Designing a minibinder against TsaB

The binder covers a mostly helical surface of its target, where nonpolar side chains lie among a few charged ones. That target is TsaB from Candidatus Saccharibacteria, the type 1 dimerization subunit of the tRNA (adenosine(37)-N6)-threonylcarbamoyltransferase complex.

Target sequence: MYVLLDTSTPVCKLTIIVEENRYEYQWLAERQMAAGLLKYIEECLEKHGASIGKVSGWSVFAGPGSFTGLRIGSATVNTICYFLKKPIISAKGDNWQNESIDKLRRGEDDKIVIPYYGRPARITLPRK

Starting minibinder, 89 residues: SVESAIAETVAEVLGYDYAEALEKIKALPPEEKAEIHTYAIDLAVFAGMYNYFSEKAKKEGISKEERKSLKGALRLIKAIGKEIEKLLQ

The two are predicted to dock like this:
């Protein structure tokens, strides 16, 4: 089971991959994205009888898009993957979902994703 | 505004006085404003994670992995708080 997250706009787009199937969810989060994203992810996973611990790999859309939205998504998933020791992929472009699935199935792990801001935040990089 | 959103976050999560924080943020050079903006976003995310797992712990208990995430969120909030304090001296 994989989760692919796109927070580049005020509409949070979450795709859950179960074997060969894709399940797409959308949430008009706007200003509530930082506080509510983790709950939203859990609610979507519950529809599949799962929790965050059942997800075997994650992908985060790297942009282009809202700096605030992209940071919220990357910070959330980086933190989940750091503490749960799960692989994370950063991808972009129109085919980012297929690229992410292929990389995750190959066992790739970017370890940490840094969204494009022009400048990375120094203290948000987790220690190994 | 971006400055007021940052000030609200640091006041709410770190206990700063809102008006004092807002004045200091407005006075920051553009590069430091961009830096503290990034920290404030992360702070809001980590506070959200802390609140979610704290509420879950009260209602139904949390796993060992979820407890690591709760402790990790606090550690990251403290680390970000130190960096914000340096910028708002």
């Amino acid at each position: 089971m994989y989760v692919l997250l796109d927070t580049s706009t005020p509409v949070c787009k979450l795709t859950i991959i179960v074997e060969e199937n894709r399940y797409e969810y959308q949430w008009l989060a706007e200003r509530q994205m930082a506080a509510g994203l983790l709950k939203y992810i859990e609610e979507c996973l519950e529809k599949h009888g799962a929790s965050i611990g059942k997800v075997s790999g994650w992908s985060v859309f790297a942009g282009p898009g809202s700096f605030t939205g992209l940071r919220i998504g990357s910070a959330t998933v980086n933190t989940i993957c750091y503490f749960l020791k799960k692989p994370i992929i950063s991808a972009k472009g129109d085919n980012w979902q297929n690229e992410s699935i292929d990389k995750l199935r190959r066992g790739e792990d970017d370890k940490i994703v840094i969204p494009y801001y022009g400048r990375p935040a120094r203290i948000t990089l987790p220690r190994k | 505004s971006v400055e007021s959103a940052i000030a609200e976050t640091v006041a709410e999560v770190l206990g700063y006085d809102y008006a004092e924080a807002l004045e200091k943020i407005k006075a920051l050079p553009p590069e430091e404003k961009a830096e503290i903006h990034t920290y404030a976003i992360d702070l809001a995310v980590f506070a959200g994670m802390y609140n979610y797992f704290s509420e879950k712990a009260k209602k139904e208990g949390i796993s060992k992995e979820e407890r690591k995430s709760l402790k990790g969120a606090l550690r990251l909030i403290k680390a970000i708080g130190k960096e914000i304090e340096k910028l708002l001296q």

Every structure and outcome here is computed, and none is measured in the laboratory. Each variant is made from, and compared with, the best design so far, called the parent sequence. Edits always name binder residues.

Q: Binder Tyr52, on helix 3, rests against target Leu38, Lys39 and Glu42. What does Tyr52Glu do?

A: Predicted affinity falls, and the binder cannot be placed reliably. Glutamate could in principle pair with target Lys39, but losing the ring and bringing a negative charge near target Glu42 probably cost more.

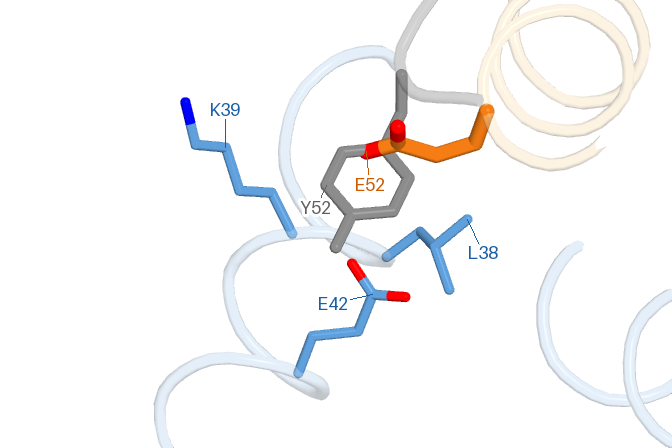
Tyr52Glu, with the old side chain gray, the new one orange, and target Leu38, Lys39 and Glu42 blue. Dashes in these pictures mark polar contacts in a single prediction; only those that persist from model to model count as bonds in the text.

Q: On helix 4, binder Ser69 just grazes target Phe83. How does Ser69Asp fare?

A: It ranks lower, with no dependable bound arrangement. A carboxylate is costly to pull out of water, and a phenylalanine neighbor likely offers little in return.

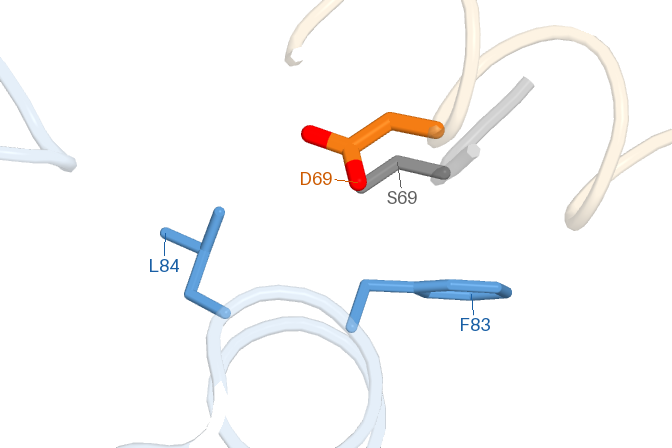
Ser69Asp with target Phe83 and Leu84.

Q: Binder Val45 sits among target Ala34, Ile72, Ala75 and Thr76, while binder Ala44 and Lys68 brush target Ala34 and Phe83, respectively. What follows from Ala44Val+Val45Ile+Lys68Val?

A: The calculation disfavors the variant and leaves its contacts uncertain. Extra bulk near target Ala34 may crowd the interface, though this result cannot single out one edit.

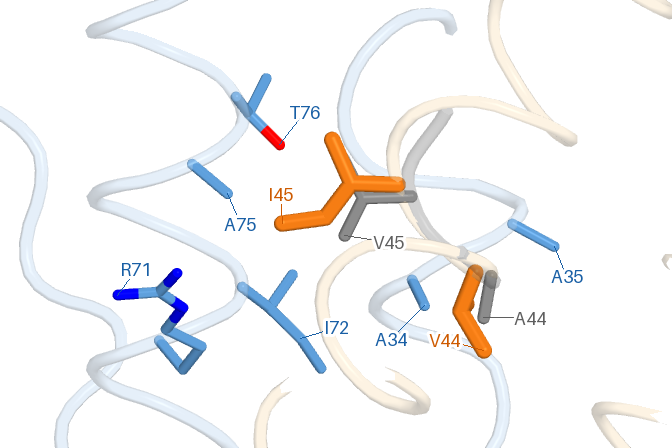
Val45Ile and Ala44Val laid onto the parent pose, with target Ala34, Ala35, Ile72 and Ala75.

Q: What about Val45Ile alone, at the valine enclosed by target Ala34, Ile72, Ala75 and Thr76?

A: This also comes out behind in the prediction, without a trustworthy pose. Isoleucine keeps valine's branched, nonpolar character and adds just one carbon, which suggests that the site has little spare room.

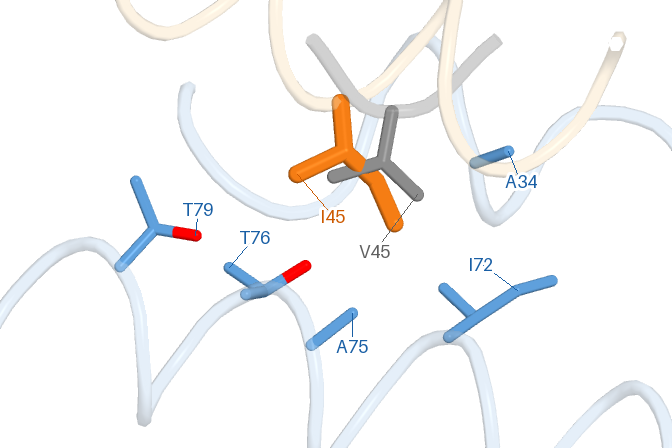
Val45Ile with target Ala34, Ile72, Ala75 and Thr76.

Q: Glu35Gln+Val45His+Ser69Met replaces that same valine, along with binder residues that lightly touch target Arg122 and Phe83. Where does it rank?

A: It ranks lower than the parent sequence, and its placement is unresolved. A polar ring seems ill suited to the valine's small hollow, but the other edits may contribute.

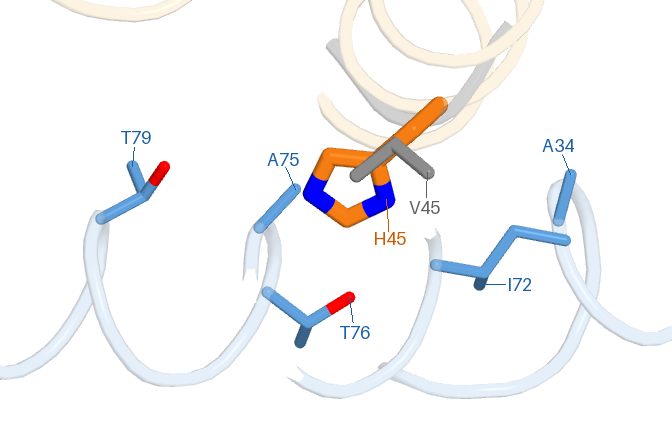
Val45His with target Ala34, Ile72, Ala75 and Thr76.

Q: Binder Asp42 forms a salt bridge with target Arg71. What happens with Asp42Leu?

A: Predicted binding is reduced, and no convincing complex emerges. Leucine resembles aspartate in shape but has no charge, so the missing ion pair is the likely cause.

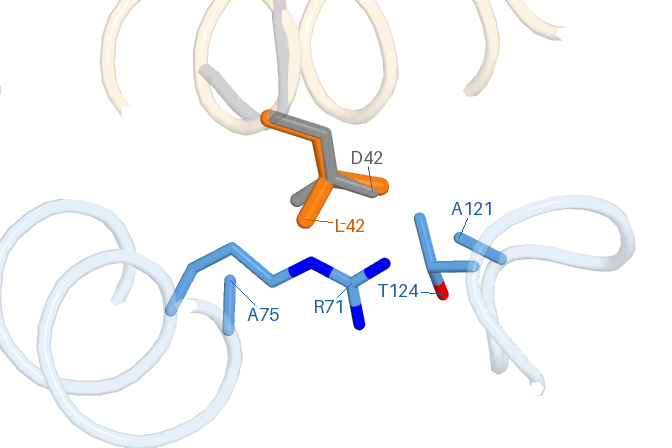
Asp42Leu laid onto the parent pose, with target Arg71 and Ala75.

Q: Binder Ile80, on helix 4, makes no consistent contact with the target. What is the effect of Ile80Thr?

A: Predicted affinity rises sharply, and this variant becomes the parent sequence. Threonine has no lasting target partner either, and binder Glu65 loosens its packing on target Leu84, so the contacts do not explain the gain. A smaller, more polar side chain might alter how the binder's helices settle together.

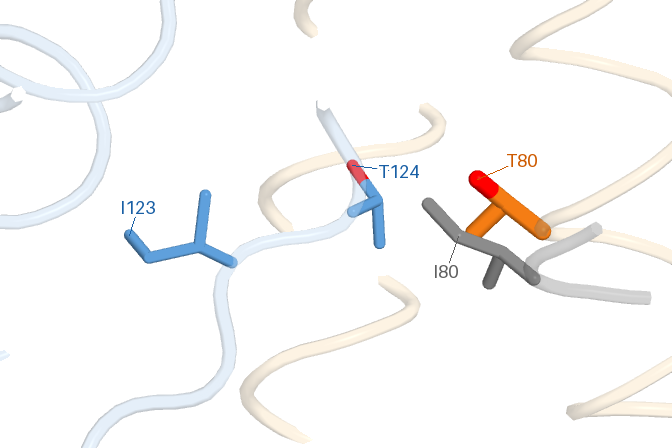
Ile80Thr with target Ile123 and Thr124.

Q: Binder Phe53 lies against target Leu38. How does Phe53Tyr compare?

A: Predicted binding is essentially unchanged, so the edit is not kept. Tyrosine meets the same leucine, and its added hydroxyl appears neither to help nor to interfere.

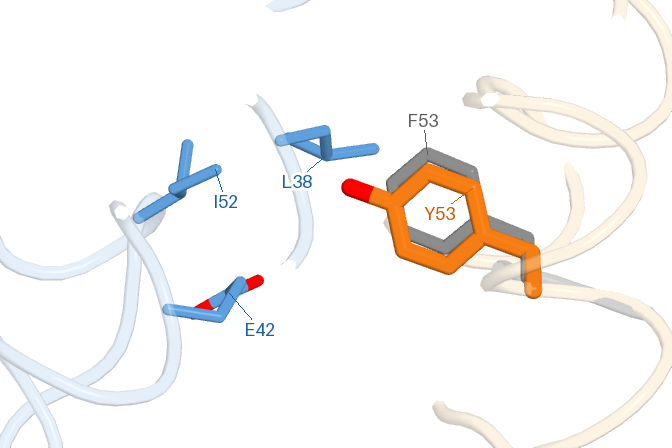
Phe53Tyr with target Leu38, Glu42 and Ile52.

Q: Binder Tyr52 still spans target Leu38, Lys39 and Glu42. What comes of Tyr52Ile?

A: The variant ranks far lower and finds no reliable position on the target. With both glutamate and isoleucine disfavored, the site seems to suit a broad ring that can cover the leucine and the carbon stems of its charged neighbors.

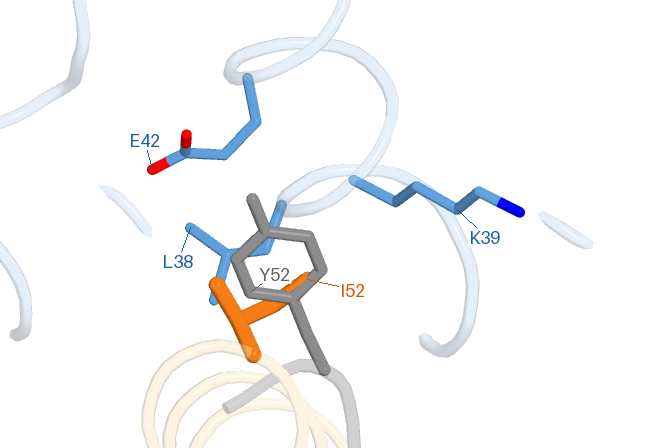
Tyr52Ile with target Leu38, Lys39 and Glu42.

Q: And Phe53Val, which replaces the neighboring ring on target Leu38?

A: It comes out about level in the prediction and is not carried forward. Valine hardly reaches the leucine, but target Glu42 gains a salt bridge with binder Lys56 and is no longer close to the like charge of binder Glu66. These changes may offset the lost packing, or the ring may simply matter little.

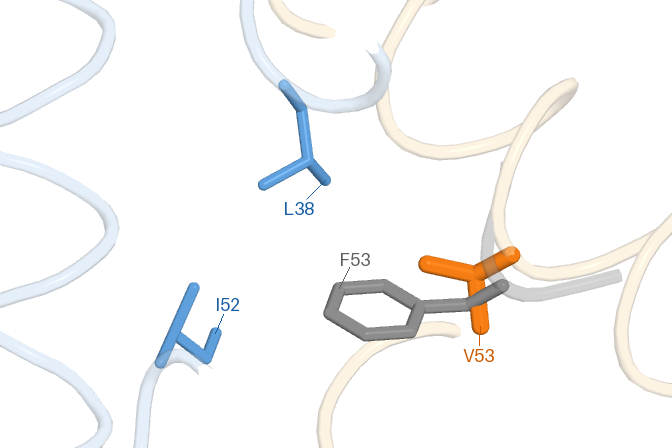
Phe53Val with target Leu38 and Ile52.

Q: Binder His37 leans on target Phe67, binder Ala44 skims target Ala34 and Ala35, and binder Ala73 grazes target Phe83. What does His37Asn+Ala44Gly+Ala73Gly do?

A: Predicted affinity falls steeply. Asparagine only brushes target Phe67, position 44 keeps its faint contacts and position 73 loses its own, although binder Glu8 gains a salt bridge with target Arg31. Glycine tends to destabilize helices, so the cost may lie in the binder's fold as well as in thinner packing.

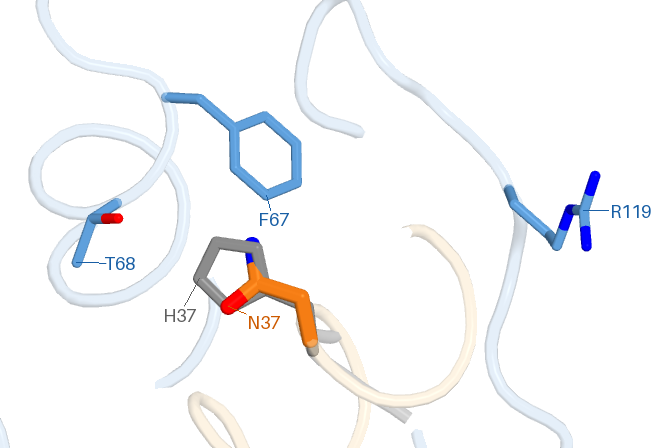
His37Asn with target Phe67, Thr68 and Arg119.

Q: Binder Ile41 nestles against target Phe67, Thr68, Arg71 and Ile72. Binder His37 shares that phenylalanine, and binder Glu65 just reaches target Leu84. How does His37Asn+Ile41Glu+Glu65Asp fare?

A: The calculation strongly disfavors it and gives no clear binding geometry. Burying a charge in place of isoleucine is a plausible cause, even with target Arg71 nearby, but that edit is not isolated.

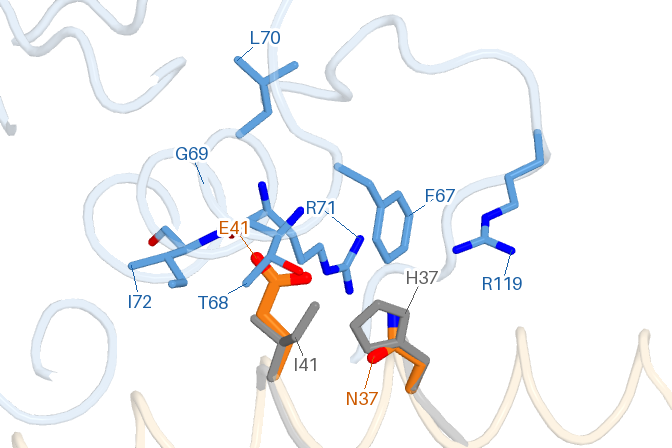
Ile41Glu and His37Asn laid onto the parent pose, with target Phe67, Thr68, Arg71 and Ile72.

Q: Ile41Glu+Asp42Gly+Tyr52Arg changes the same isoleucine, the aspartate paired with target Arg71, and the tyrosine over target Leu38, Lys39 and Glu42. What is the result?

A: Predicted binding is greatly reduced, and the new contacts cannot be read with confidence. Nonpolar packing, a salt bridge and an aromatic ring are given up together, so the loss may well be shared.

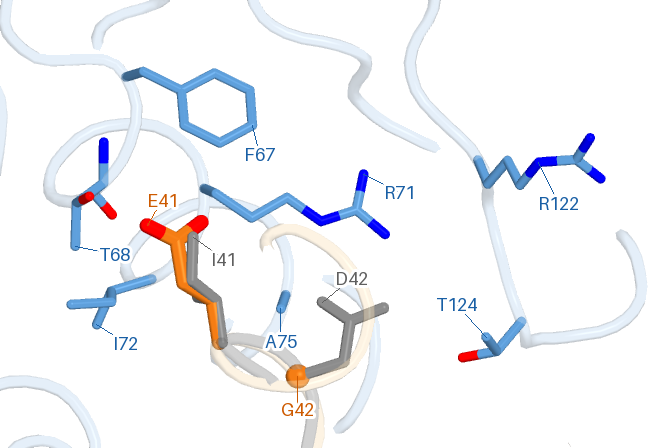
Ile41Glu and Asp42Gly laid onto the parent pose, with target Phe67, Thr68, Arg71 and Ile72.

Q: Binder Ala44 lightly touches target Ala34 and Ala35, as binder Ala73 does target Phe83, while binder Glu66 sits near the like charge of target Glu42. Where does Ala44Phe+Glu66Lys+Ala73Leu land?

A: It comes out far behind in the prediction. Phenylalanine and leucine press against the residues the alanines grazed, lysine finds no steady partner, and binder Val45 loses target Ala34. The added bulk may prop helix 3 away from the surface, so new contacts need not mean a better fit.

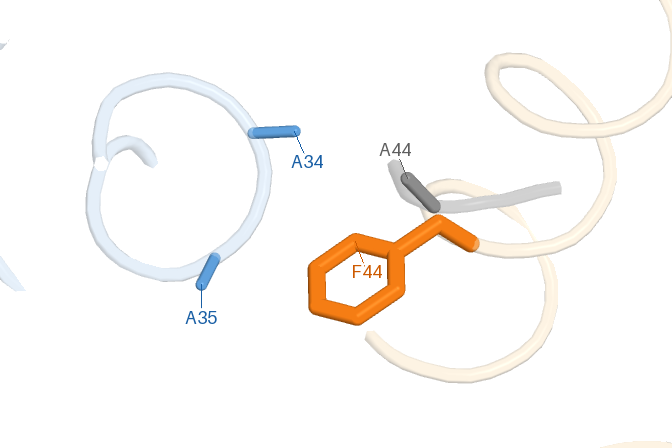
Ala44Phe with target Ala34 and Ala35.

Q: In the parent sequence, binder Glu35 packs and forms a salt bridge with target Arg122, while binder His37 and Ser69 rest on target Phe67 and Phe83, respectively. What follows from Glu35Lys+His37Gln+Ser69Leu?

A: Predicted binding is improved, and all three edits join the parent sequence. Lysine gives up the arginine contact, glutamine stays on target Phe67, and leucine settles against target Ile52, Ile80 and Leu84. Binder Lys56 also pairs with target Glu42, and binder Glu65 meets target Gly53 and Leu84. Leucine covering a nonpolar patch is a reasonable explanation, consistent with the aspartate result at that position, but the gain belongs to the set.

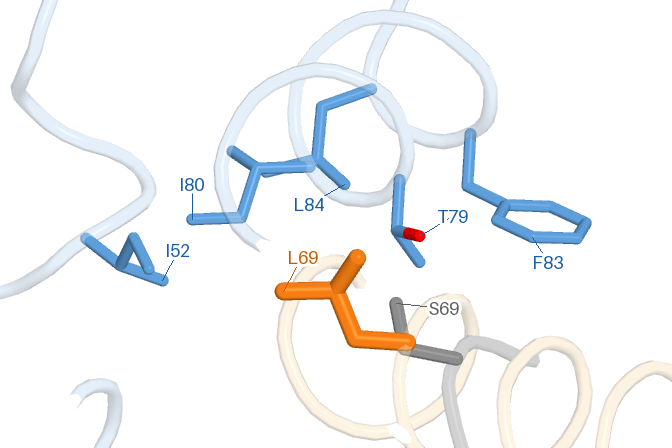
Ser69Leu with target Ile52, Ile80, Phe83 and Leu84.

Q: Binder Val45 remains among target Ala34, Ile72, Ala75 and Thr76. What does Val45Leu do?

A: Predicted affinity drops a long way. Leucine keeps the other partners but loses target Ala34, and binder Ile41 comes off target Ile72. As with isoleucine and histidine, a side chain larger than valine seems to fit poorly, here disturbing a neighbor too.

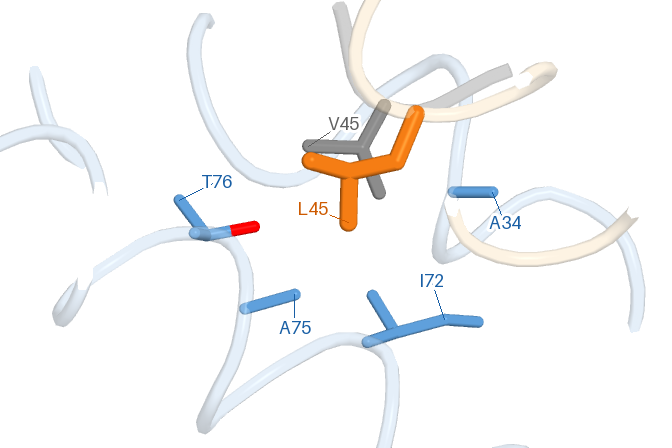
Val45Leu with target Ala34, Ile72, Ala75 and Thr76.

Q: Binder Ile41 contacts target Phe67, Thr68, Arg71 and Ile72. Binder Ala44 brushes target Ala34 and Ala35, and binder Phe46 skims target Ala75 and Thr79. How does Ile41Asn+Ala44Tyr+Phe46His compare?

A: It ranks much lower, and the binder shifts on the target. Asparagine makes only faint contacts, tyrosine lies on target Ala34, and histidine hydrogen-bonds to target Thr79. Binder Gln37, Val45 and Leu69 lose target Phe67, Ala34 and Ile52, respectively. The hydrogen bond probably cannot repay packing lost along both helices.

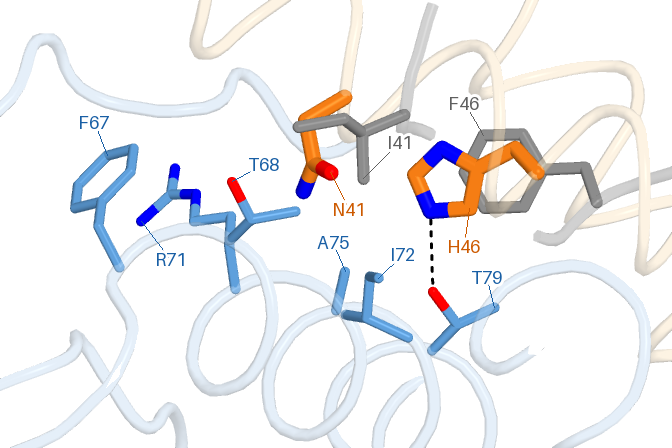
Ile41Asn and Phe46His with target Phe67, Thr68, Arg71, Ile72 and Thr79.

Q: Binder Lys68 now lies along target Leu84. What happens with Lys68Met?

A: The calculation shows no real preference, and lysine stays. Methionine touches the same leucine, suggesting that either side chain's carbon stem serves and the charge matters little.

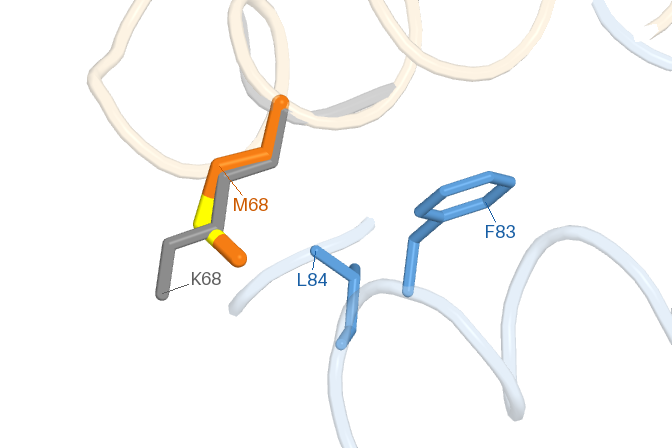
Lys68Met with target Phe83 and Leu84.

Q: Binder Gln37 rests on target Phe67. What is the effect of Gln37Thr?

A: Predicted affinity holds about steady, and the parent sequence is retained. The shorter threonine scarcely reaches the ring, so close packing here appears dispensable. This hints that the earlier asparagine variant with two glycines suffered from more than a weaker contact with that phenylalanine.

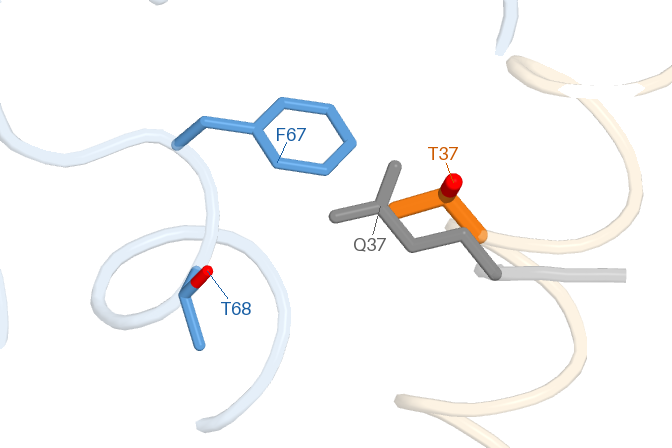
Gln37Thr with target Phe67 and Thr68.

The best design overall carries Glu35Lys+His37Gln+Ser69Leu+Ile80Thr. It ranks far above the start in predicted binding, and its interface is modelled with confidence.

Final sequence: SVESAIAETVAEVLGYDYAEALEKIKALPPEEKAKIQTYAIDLAVFAGMYNYFSEKAKKEGISKEERKLLKGALRLIKATGKEIEKLLQ

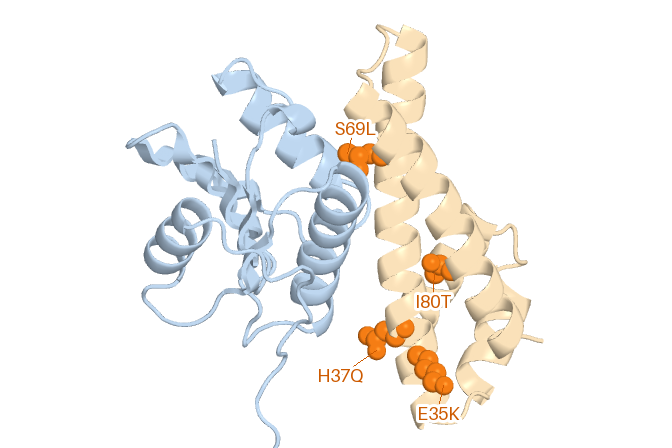
The final complex, with the target pale blue, the binder pale orange, and side chains that differ from the start as orange spheres.

For this target, the predictions favor a closely fitted binder helix 3. Single edits give the clearest support to three binder residues: a compact Val45 among target Ala34, Ile72, Ala75 and Thr76, an acidic Asp42 opposite target Arg71, and an aromatic Tyr52 across target Leu38, Lys39 and Glu42. A nonpolar binder Ile41 and a small Ala44 also appear preferred, though only combined edits test them. Binder Thr38, Met49 and Leu76 add modelled packing that no variant probes.

On helix 4, the favored design sets binder Leu69 against target Ile52, Ile80 and Leu84, and has threonine at binder position 80 for reasons the contacts leave open. Binder positions 37, 53 and 68 tolerate the single edits tried. The predictions argue against enlarging binder Val45, removing the charge at 42 or the ring at 52, and placing an acid at 69. Less directly, they discourage polar side chains at binder position 41, bulk at 44 and glycine within the contacting helices.